Scientist: How does a small helical protein grip a surface where greasy side chains lie among charged ones? It has to cover the former without leaving the latter short of partners. Our target is a calponin-homology (CH) domain-containing protein from Meloidogyne.

The target sequence is MSAPRSVASGVGAAVMNKQASKYNEVEGELLLNWIKKVTGENIAINGTRENFVKQLKDGTLLCKFANKIVPNSITKAQAKPNSTFQYMNNLELFLTFISSQGVPREEQFRAVDLVESRDLYSVCMTLNSLGRILERQGKTHPEQVKSSEILNLGTGDQVRLRV

The starting minibinder is SEEESRRLRERIRRLVKEIKKSGPFEDGDLGPEAQEKIEEAYEIFQELEPEDEQEKQAKTMLKNAMNRGDYEEAWYVLFEFFRDMEREYRRSQ

Predicted structure:
């Protein structure tokens, strides 16, 4: 028998092991706080992987975030998505906005990285790349992890420090 | 024609089901048989006129993934689109 048990699971596991371990919960919290401040949405901002995915997975918050940065930049998002495909579509609309802001393709996450929780570090990389661009324009940007907040990080593992 | 369009859509659905059943991944990559079926599904999809906005979006997402050579993303677009369609059919029963 071939191994058809979970095609998505097999592919996701291989990719996730390489980059996913770089996800930093302090960085995740700072990014969610940035999105909260920009959108005005009342969201939990703790940077646990669970919460980061929960807040961003369906793409609605990210599309609202884009529209606050550039009004009417995303007009076709599903406001109440009810399937994984609709989540992916919202995220693809957000990634089109990200491209329009000048974030290079290699600094962008793929929709599956977030929807399937495969590579949350790439999601953070995309948001930080956007933040650097916007900061140069004199616009909004996230707070960054301070060197003292990551001093106790072990051998490749990232540990969330209290801000 | 409508009949040809219906047959081609059914062929895509069968391709998706075949990949789902038989597509072993080797070291995290889709196998060559799965890639060939993804390519066939993509080619059929590009020739079809979309029936609604959701199908148009799926065609666009699939085209973008194939242009990048990203078979994993292409598969997830196909898988989730047809899973979503199956879920809508079940709700309508």

Colleague: Every structure and verdict here comes from computation, with no affinity measured. Initially, binder helices 3 and 4 surround the target's Phe85 and Met88, while binder Asp70 pairs with target Arg110. Each variant mutates the binder and is compared with the parent, the best design so far.

Scientist: What does asparagine 64 to arginine do, in helix 3?

Colleague: It is predicted to be neutral, so the parent stays. Asn64 only grazes target Glu92, whereas arginine forms a salt bridge with it and the pose shifts. An exposed ion pair may barely repay the cost of shedding water.

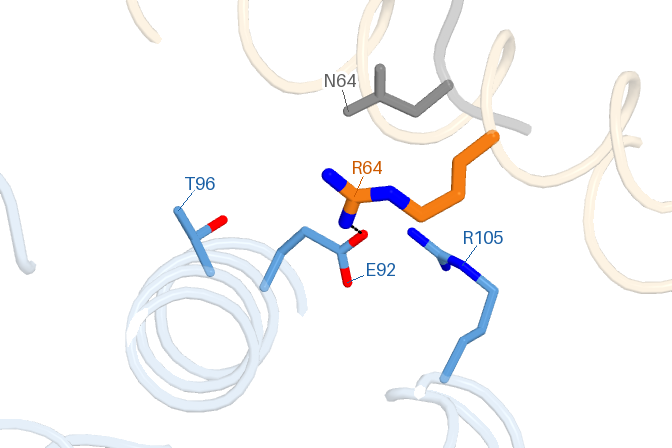
Asparagine 64 to arginine near target Glu92, Thr96 and Arg105, with the old side chain gray, the new one orange and target residues blue. Here and below, any dashes link polar atoms that lie close in one sampled model; only those that persist from model to model count as bonds in the text.

Scientist: And its neighbor, alanine 65 to asparagine?

Colleague: That ranks higher and becomes the parent. Ala65 has no steady contact, while asparagine just reaches target Glu92 in a shifted pose. An amide can donate a hydrogen bond to a carboxylate, though so faint a contact is only a tentative explanation.

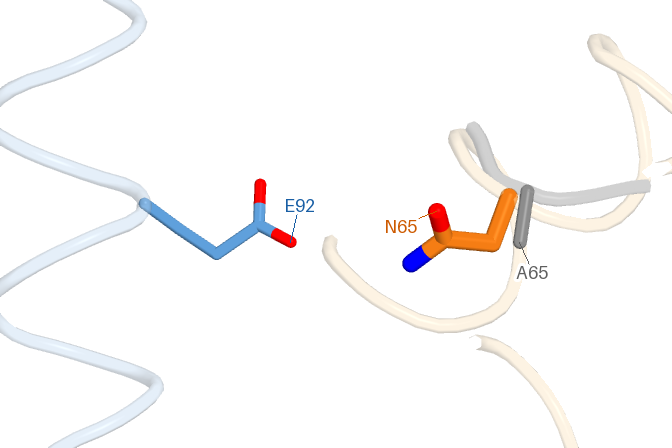
Alanine 65 to asparagine, with target Glu92.

Scientist: What about glutamate 26 to aspartate, in a loop, with valine 77 to alanine in helix 4?

Colleague: The pair ranks far lower and is dropped. No reliable pose emerges. In the parent, Glu26 has no steady contact and Val77 lightly touches target Phe85 and Met88. Shrinking the valine might leave a hollow beside them, but neither mutation is tested alone.

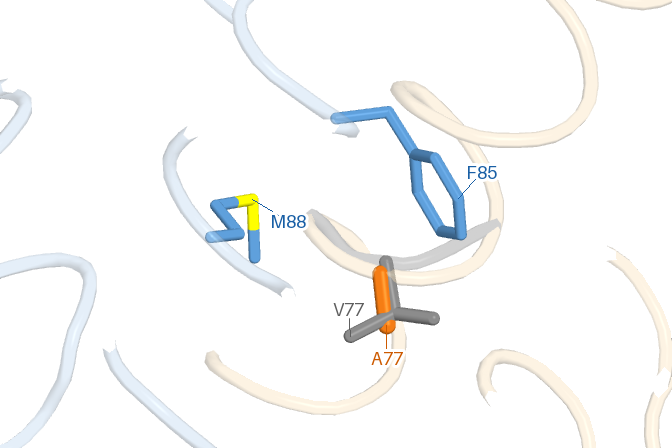
Valine 77 to alanine, laid onto the parent's pose, with target Phe85 and Met88.

Scientist: How does alanine 58 to glutamine fare, in helix 3?

Colleague: It is predicted to be strongly deleterious, and we keep the parent. Ala58 lies against target Phe85, and with glutamine the complex cannot be placed confidently. I infer that the ring leaves too little room for a long polar side chain.

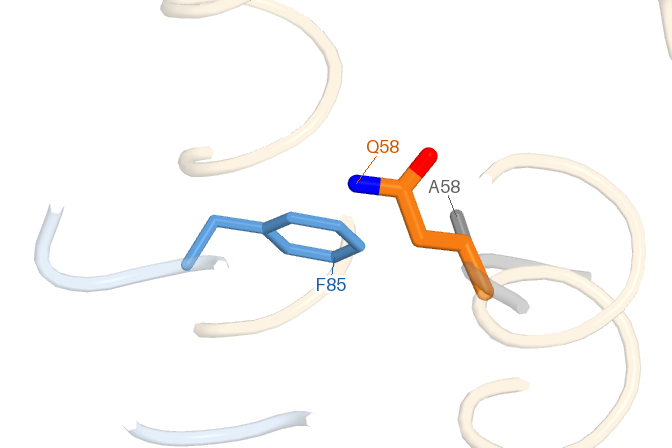
Alanine 58 to glutamine, laid onto the parent's pose, with target Phe85.

Scientist: And arginine 9 to alanine, in helix 1?

Colleague: Predicted affinity is higher, and the mutation is carried forward. Neither residue steadily touches the target, so contacts don't explain it. Alanine suits helices and removes a positive charge, which might matter indirectly.

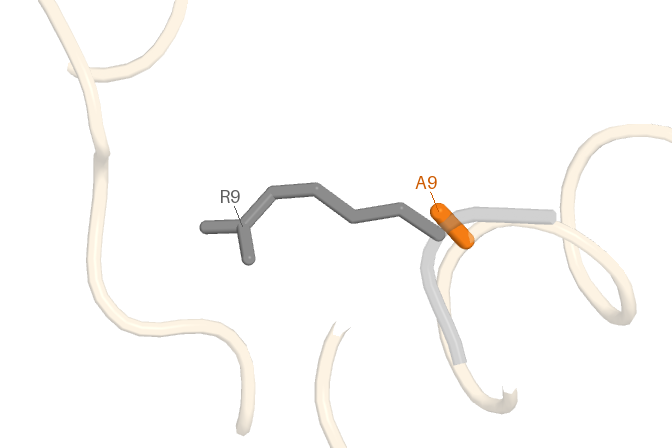
Arginine 9 to alanine, with no target residue close enough to draw.

Scientist: Suppose we combine isoleucine 38 to valine in helix 2 with glutamine 54 to leucine and lysine 59 to alanine in helix 3?

Colleague: The modelled interface improves, and all three are kept. Positions 38 and 59 make no steady contact before or after. Leu54 rests on target Phe85 as the glutamine did, but offers a wholly nonpolar side chain to the ring. The pose also shifts, and binder Asp70 gains a salt bridge to target Arg105. Leucine is a plausible contributor, but the credit belongs to the set.

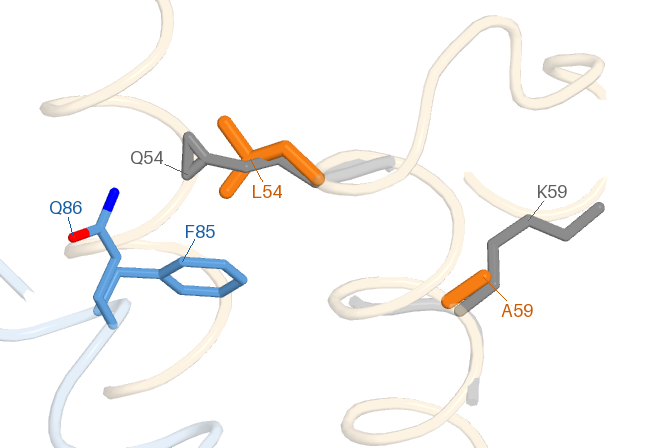
Glutamine 54 to leucine and lysine 59 to alanine, with target Phe85 and Gln86.

Scientist: What does asparagine 64 to arginine do in this parent?

Colleague: It ranks about level and is not adopted. Asn64 now has no steady contact. Arginine bridges to target Glu92, leans on Leu95 and hydrogen-bonds to that leucine's backbone. In both backgrounds, then, added contacts bring no clear predicted gain, perhaps because pinning down a flexible side chain has its own cost.

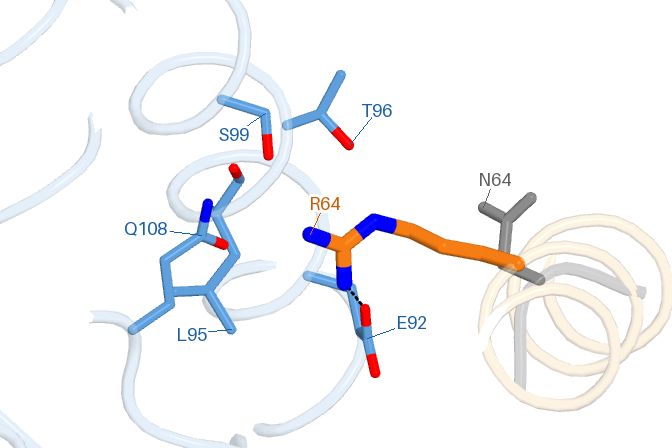
Asparagine 64 to arginine, with target residues including Glu92, Leu95 and Thr96.

Scientist: How about aspartate 27 to arginine in the loop, with tyrosine 76 to arginine in helix 4?

Colleague: This variant is inferior by the score, so the parent stands. Position 27 loses a faint touch on target Val7. Tyr76 covers target Met88, Val112 and Glu116, and hydrogen-bonds to that glutamate. Arginine keeps Met88 and makes a salt bridge to Glu116, but loses Val112 and approaches the target's like-charged Arg118. As the pose shifts, binder Glu80 also leaves Met88. Tyrosine probably suits this mixed patch better, although the loop mutation could share the blame.

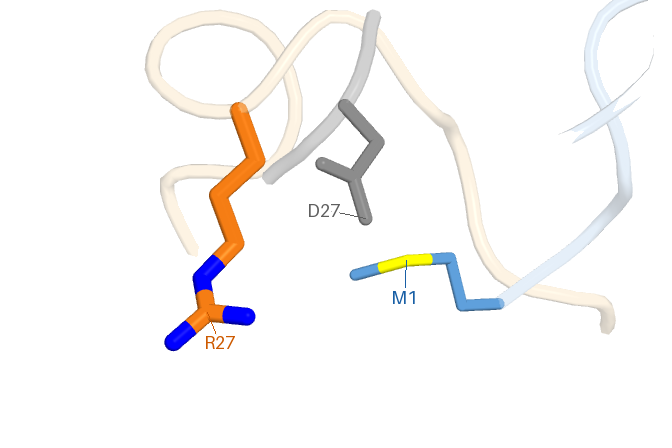
Aspartate 27 to arginine, with the old binder laid onto the new pose and target Met1 drawn.

Scientist: What of isoleucine 12 to threonine, glutamate 43 to alanine and glutamate 80 to alanine, in helices 1, 2 and 4 respectively?

Colleague: Predicted affinity is much lower, and none is retained. Positions 12 and 43 have no steady target contact in either form. Glu80 lies against target Thr84, Phe85 and Met88, and alanine no longer reaches the methionine. The pose moves, with binder Arg83 gaining a hydrogen bond to Thr84. This variant alone cannot separate that rearrangement from effects on the binder's fold.

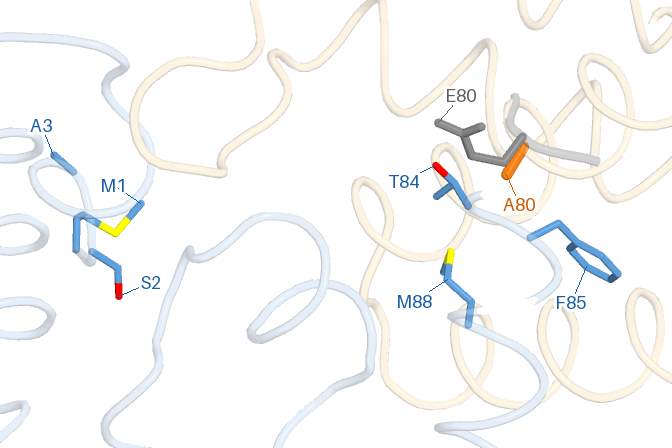
Glutamate 80 to alanine within the combined variant, with target residues including Thr84, Phe85 and Met88.

Scientist: And glutamate 80 to alanine by itself?

Colleague: The modelled interface deteriorates sharply, leaving the parent in place. Again the contact with target Met88 goes, the pose shifts, and binder Arg83 bonds to target Thr84 without making up the loss. So this mutation is enough to cause a large drop. Glutamate's methylene groups probably supply packing that alanine is too short to offer.

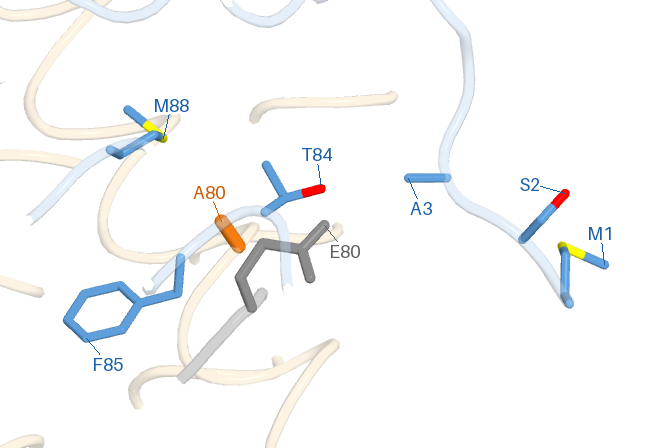
Glutamate 80 to alanine alone, with target residues including Thr84, Phe85 and Met88.

Scientist: What happens with aspartate 29 to valine in the loop, plus glutamate 72 to tryptophan and glutamate 73 to methionine in helix 4?

Colleague: Together they are superior by the score and form the new parent. Position 29 loses its brush with target Val7. Position 72 trades salt bridges with target Arg110 and Arg118 for packing on Val112. Met73 keeps the glutamate's contacts with Arg110 and Val112, loses those with Ala111, including a backbone hydrogen bond, and removes a negative charge near target Glu92. In the shifted pose, binder Met61 and Val77 settle onto target Met88, while binder Asp70 loses its bridge to Arg105. Less repulsion and better nonpolar packing may outweigh the lost ion pairs, though no mutation is isolated.

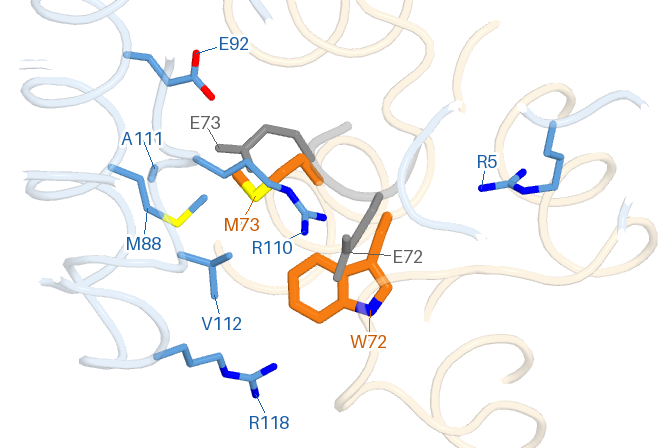
Glutamate 72 to tryptophan and glutamate 73 to methionine, with target residues including Glu92, Arg110, Val112 and Arg118.

Scientist: Then what about tryptophan 72 to aspartate?

Colleague: Predicted affinity is essentially unchanged, and tryptophan stays. Aspartate gives up target Val112 but restores the salt bridges to Arg110 and Arg118. Either chemistry seems to serve, which suggests that the preceding gain does not depend on the tryptophan.

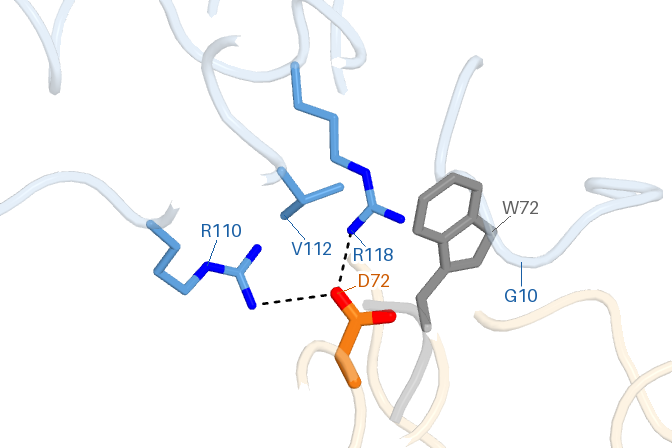
Tryptophan 72 to aspartate, with target residues including Arg110, Val112 and Arg118.

Scientist: And phenylalanine 25 to glycine and glycine 28 to asparagine in the loop, with phenylalanine 81 to tyrosine in helix 4?

Colleague: The set is predicted to be neutral and is left behind. Position 25 loses its backbone hydrogen bond to target Arg118. Where Gly28 only skims target Arg110, Asn28 bonds to it through the backbone and also to Arg118. Tyr81 meets target Phe85 as phenylalanine did, and binder Arg87 loses a hydrogen bond to the backbone of target Asn82. Gains and losses may simply cancel.

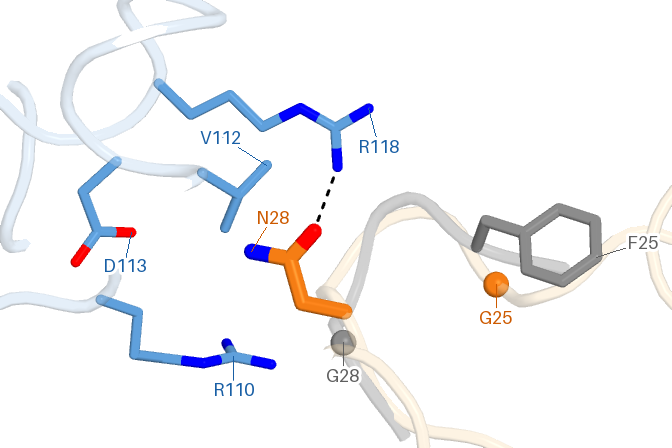
Phenylalanine 25 to glycine and glycine 28 to asparagine, with target Arg110, Val112, Asp113 and Arg118.

Scientist: How do glutamate 26 to proline in the loop and aspartate 84 to glutamate in helix 4 fare?

Colleague: They rank higher, and both are carried forward. Glu26 hardly meets target Arg118, whereas Pro26 hydrogen-bonds to it through the backbone, perhaps because proline restrains the loop. Glu84 keeps the aspartate's bond to target Ser83 and its packing on Phe85, and with its extra methylene also bonds to Gln86. Binder Met73 picks up target Ala111 too. Either mutation could be responsible.

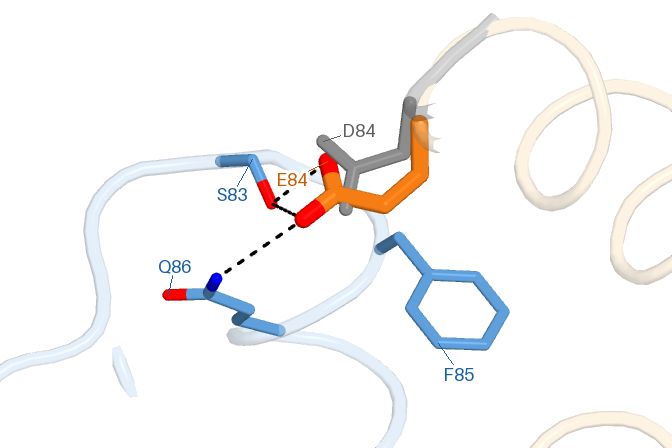
Aspartate 84 to glutamate, with target Ser83, Phe85 and Gln86.

Scientist: What about proline 26 to isoleucine and aspartate 70 to glutamate, both in loops, with glutamate 84 to lysine?

Colleague: That ranks far lower and is discarded. There is no trustworthy pose, so I can only point to what is at risk: Pro26's bond to target Arg118, Asp70's bridge to Arg110, and Glu84's bonds to Ser83 and Gln86. Lysine cannot accept hydrogen bonds as a carboxylate does, but the cause remains unassigned.

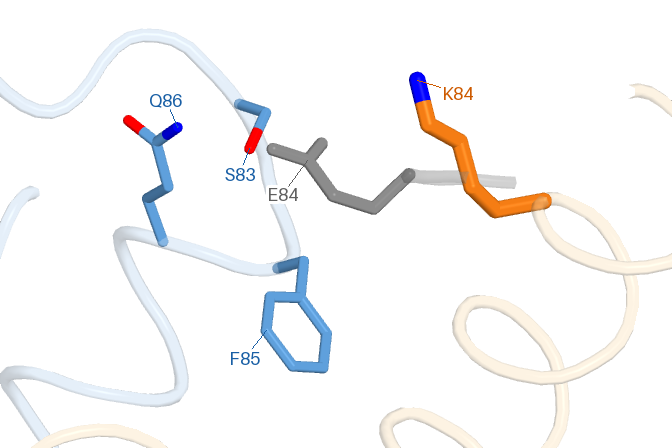
Glutamate 84 to lysine, laid onto the parent's pose, with target Ser83, Phe85 and Gln86.

Scientist: Which design comes out best overall?

Colleague: The parent that gains Pro26 and Glu84. It ranks far above the start, with a confidently predicted interface.

Its sequence is SEEESRRLAERIRRLVKEIKKSGPFPDGVLGPEAQEKVEEAYEIFQELEPEDELEKQAATMLKNNMNRGDYWMAWYVLFEFFREMEREYRRSQ

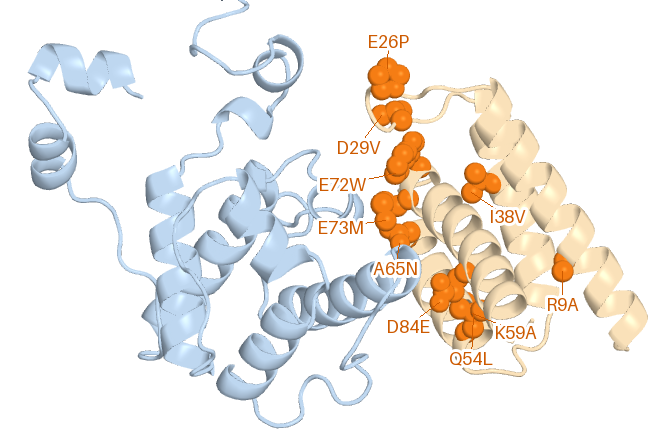
The final complex, with the target pale blue, the binder pale orange and side chains that differ from the start as orange spheres.

Scientist: So what does this target want from a binder?

Colleague: The predictions favor close packing around target Phe85 and Met88, supplied by binder Leu54, Met61, Val77 and Phe81, with a small residue at 58 and glutamate's reach at 80. Beside target Val112, they favor Met73 and Tyr76, although those preferences rest on combined mutations. Position 72 accepts tryptophan or aspartate.

Around that core, the best design offers polar partners: binder Asn65 and Arg68 for target Glu92, Asp70 for Arg110, Glu84 for Ser83 and Gln86, and the loop backbone at 26 and 28 for Arg118 and Arg110. The predictions argue against a long side chain at 58 or truncation at 80 and, less certainly, against alanine at 77, positive charge at 76 or 84, and negative charge at 73. An extra salt bridge, as at 64, need not raise predicted affinity.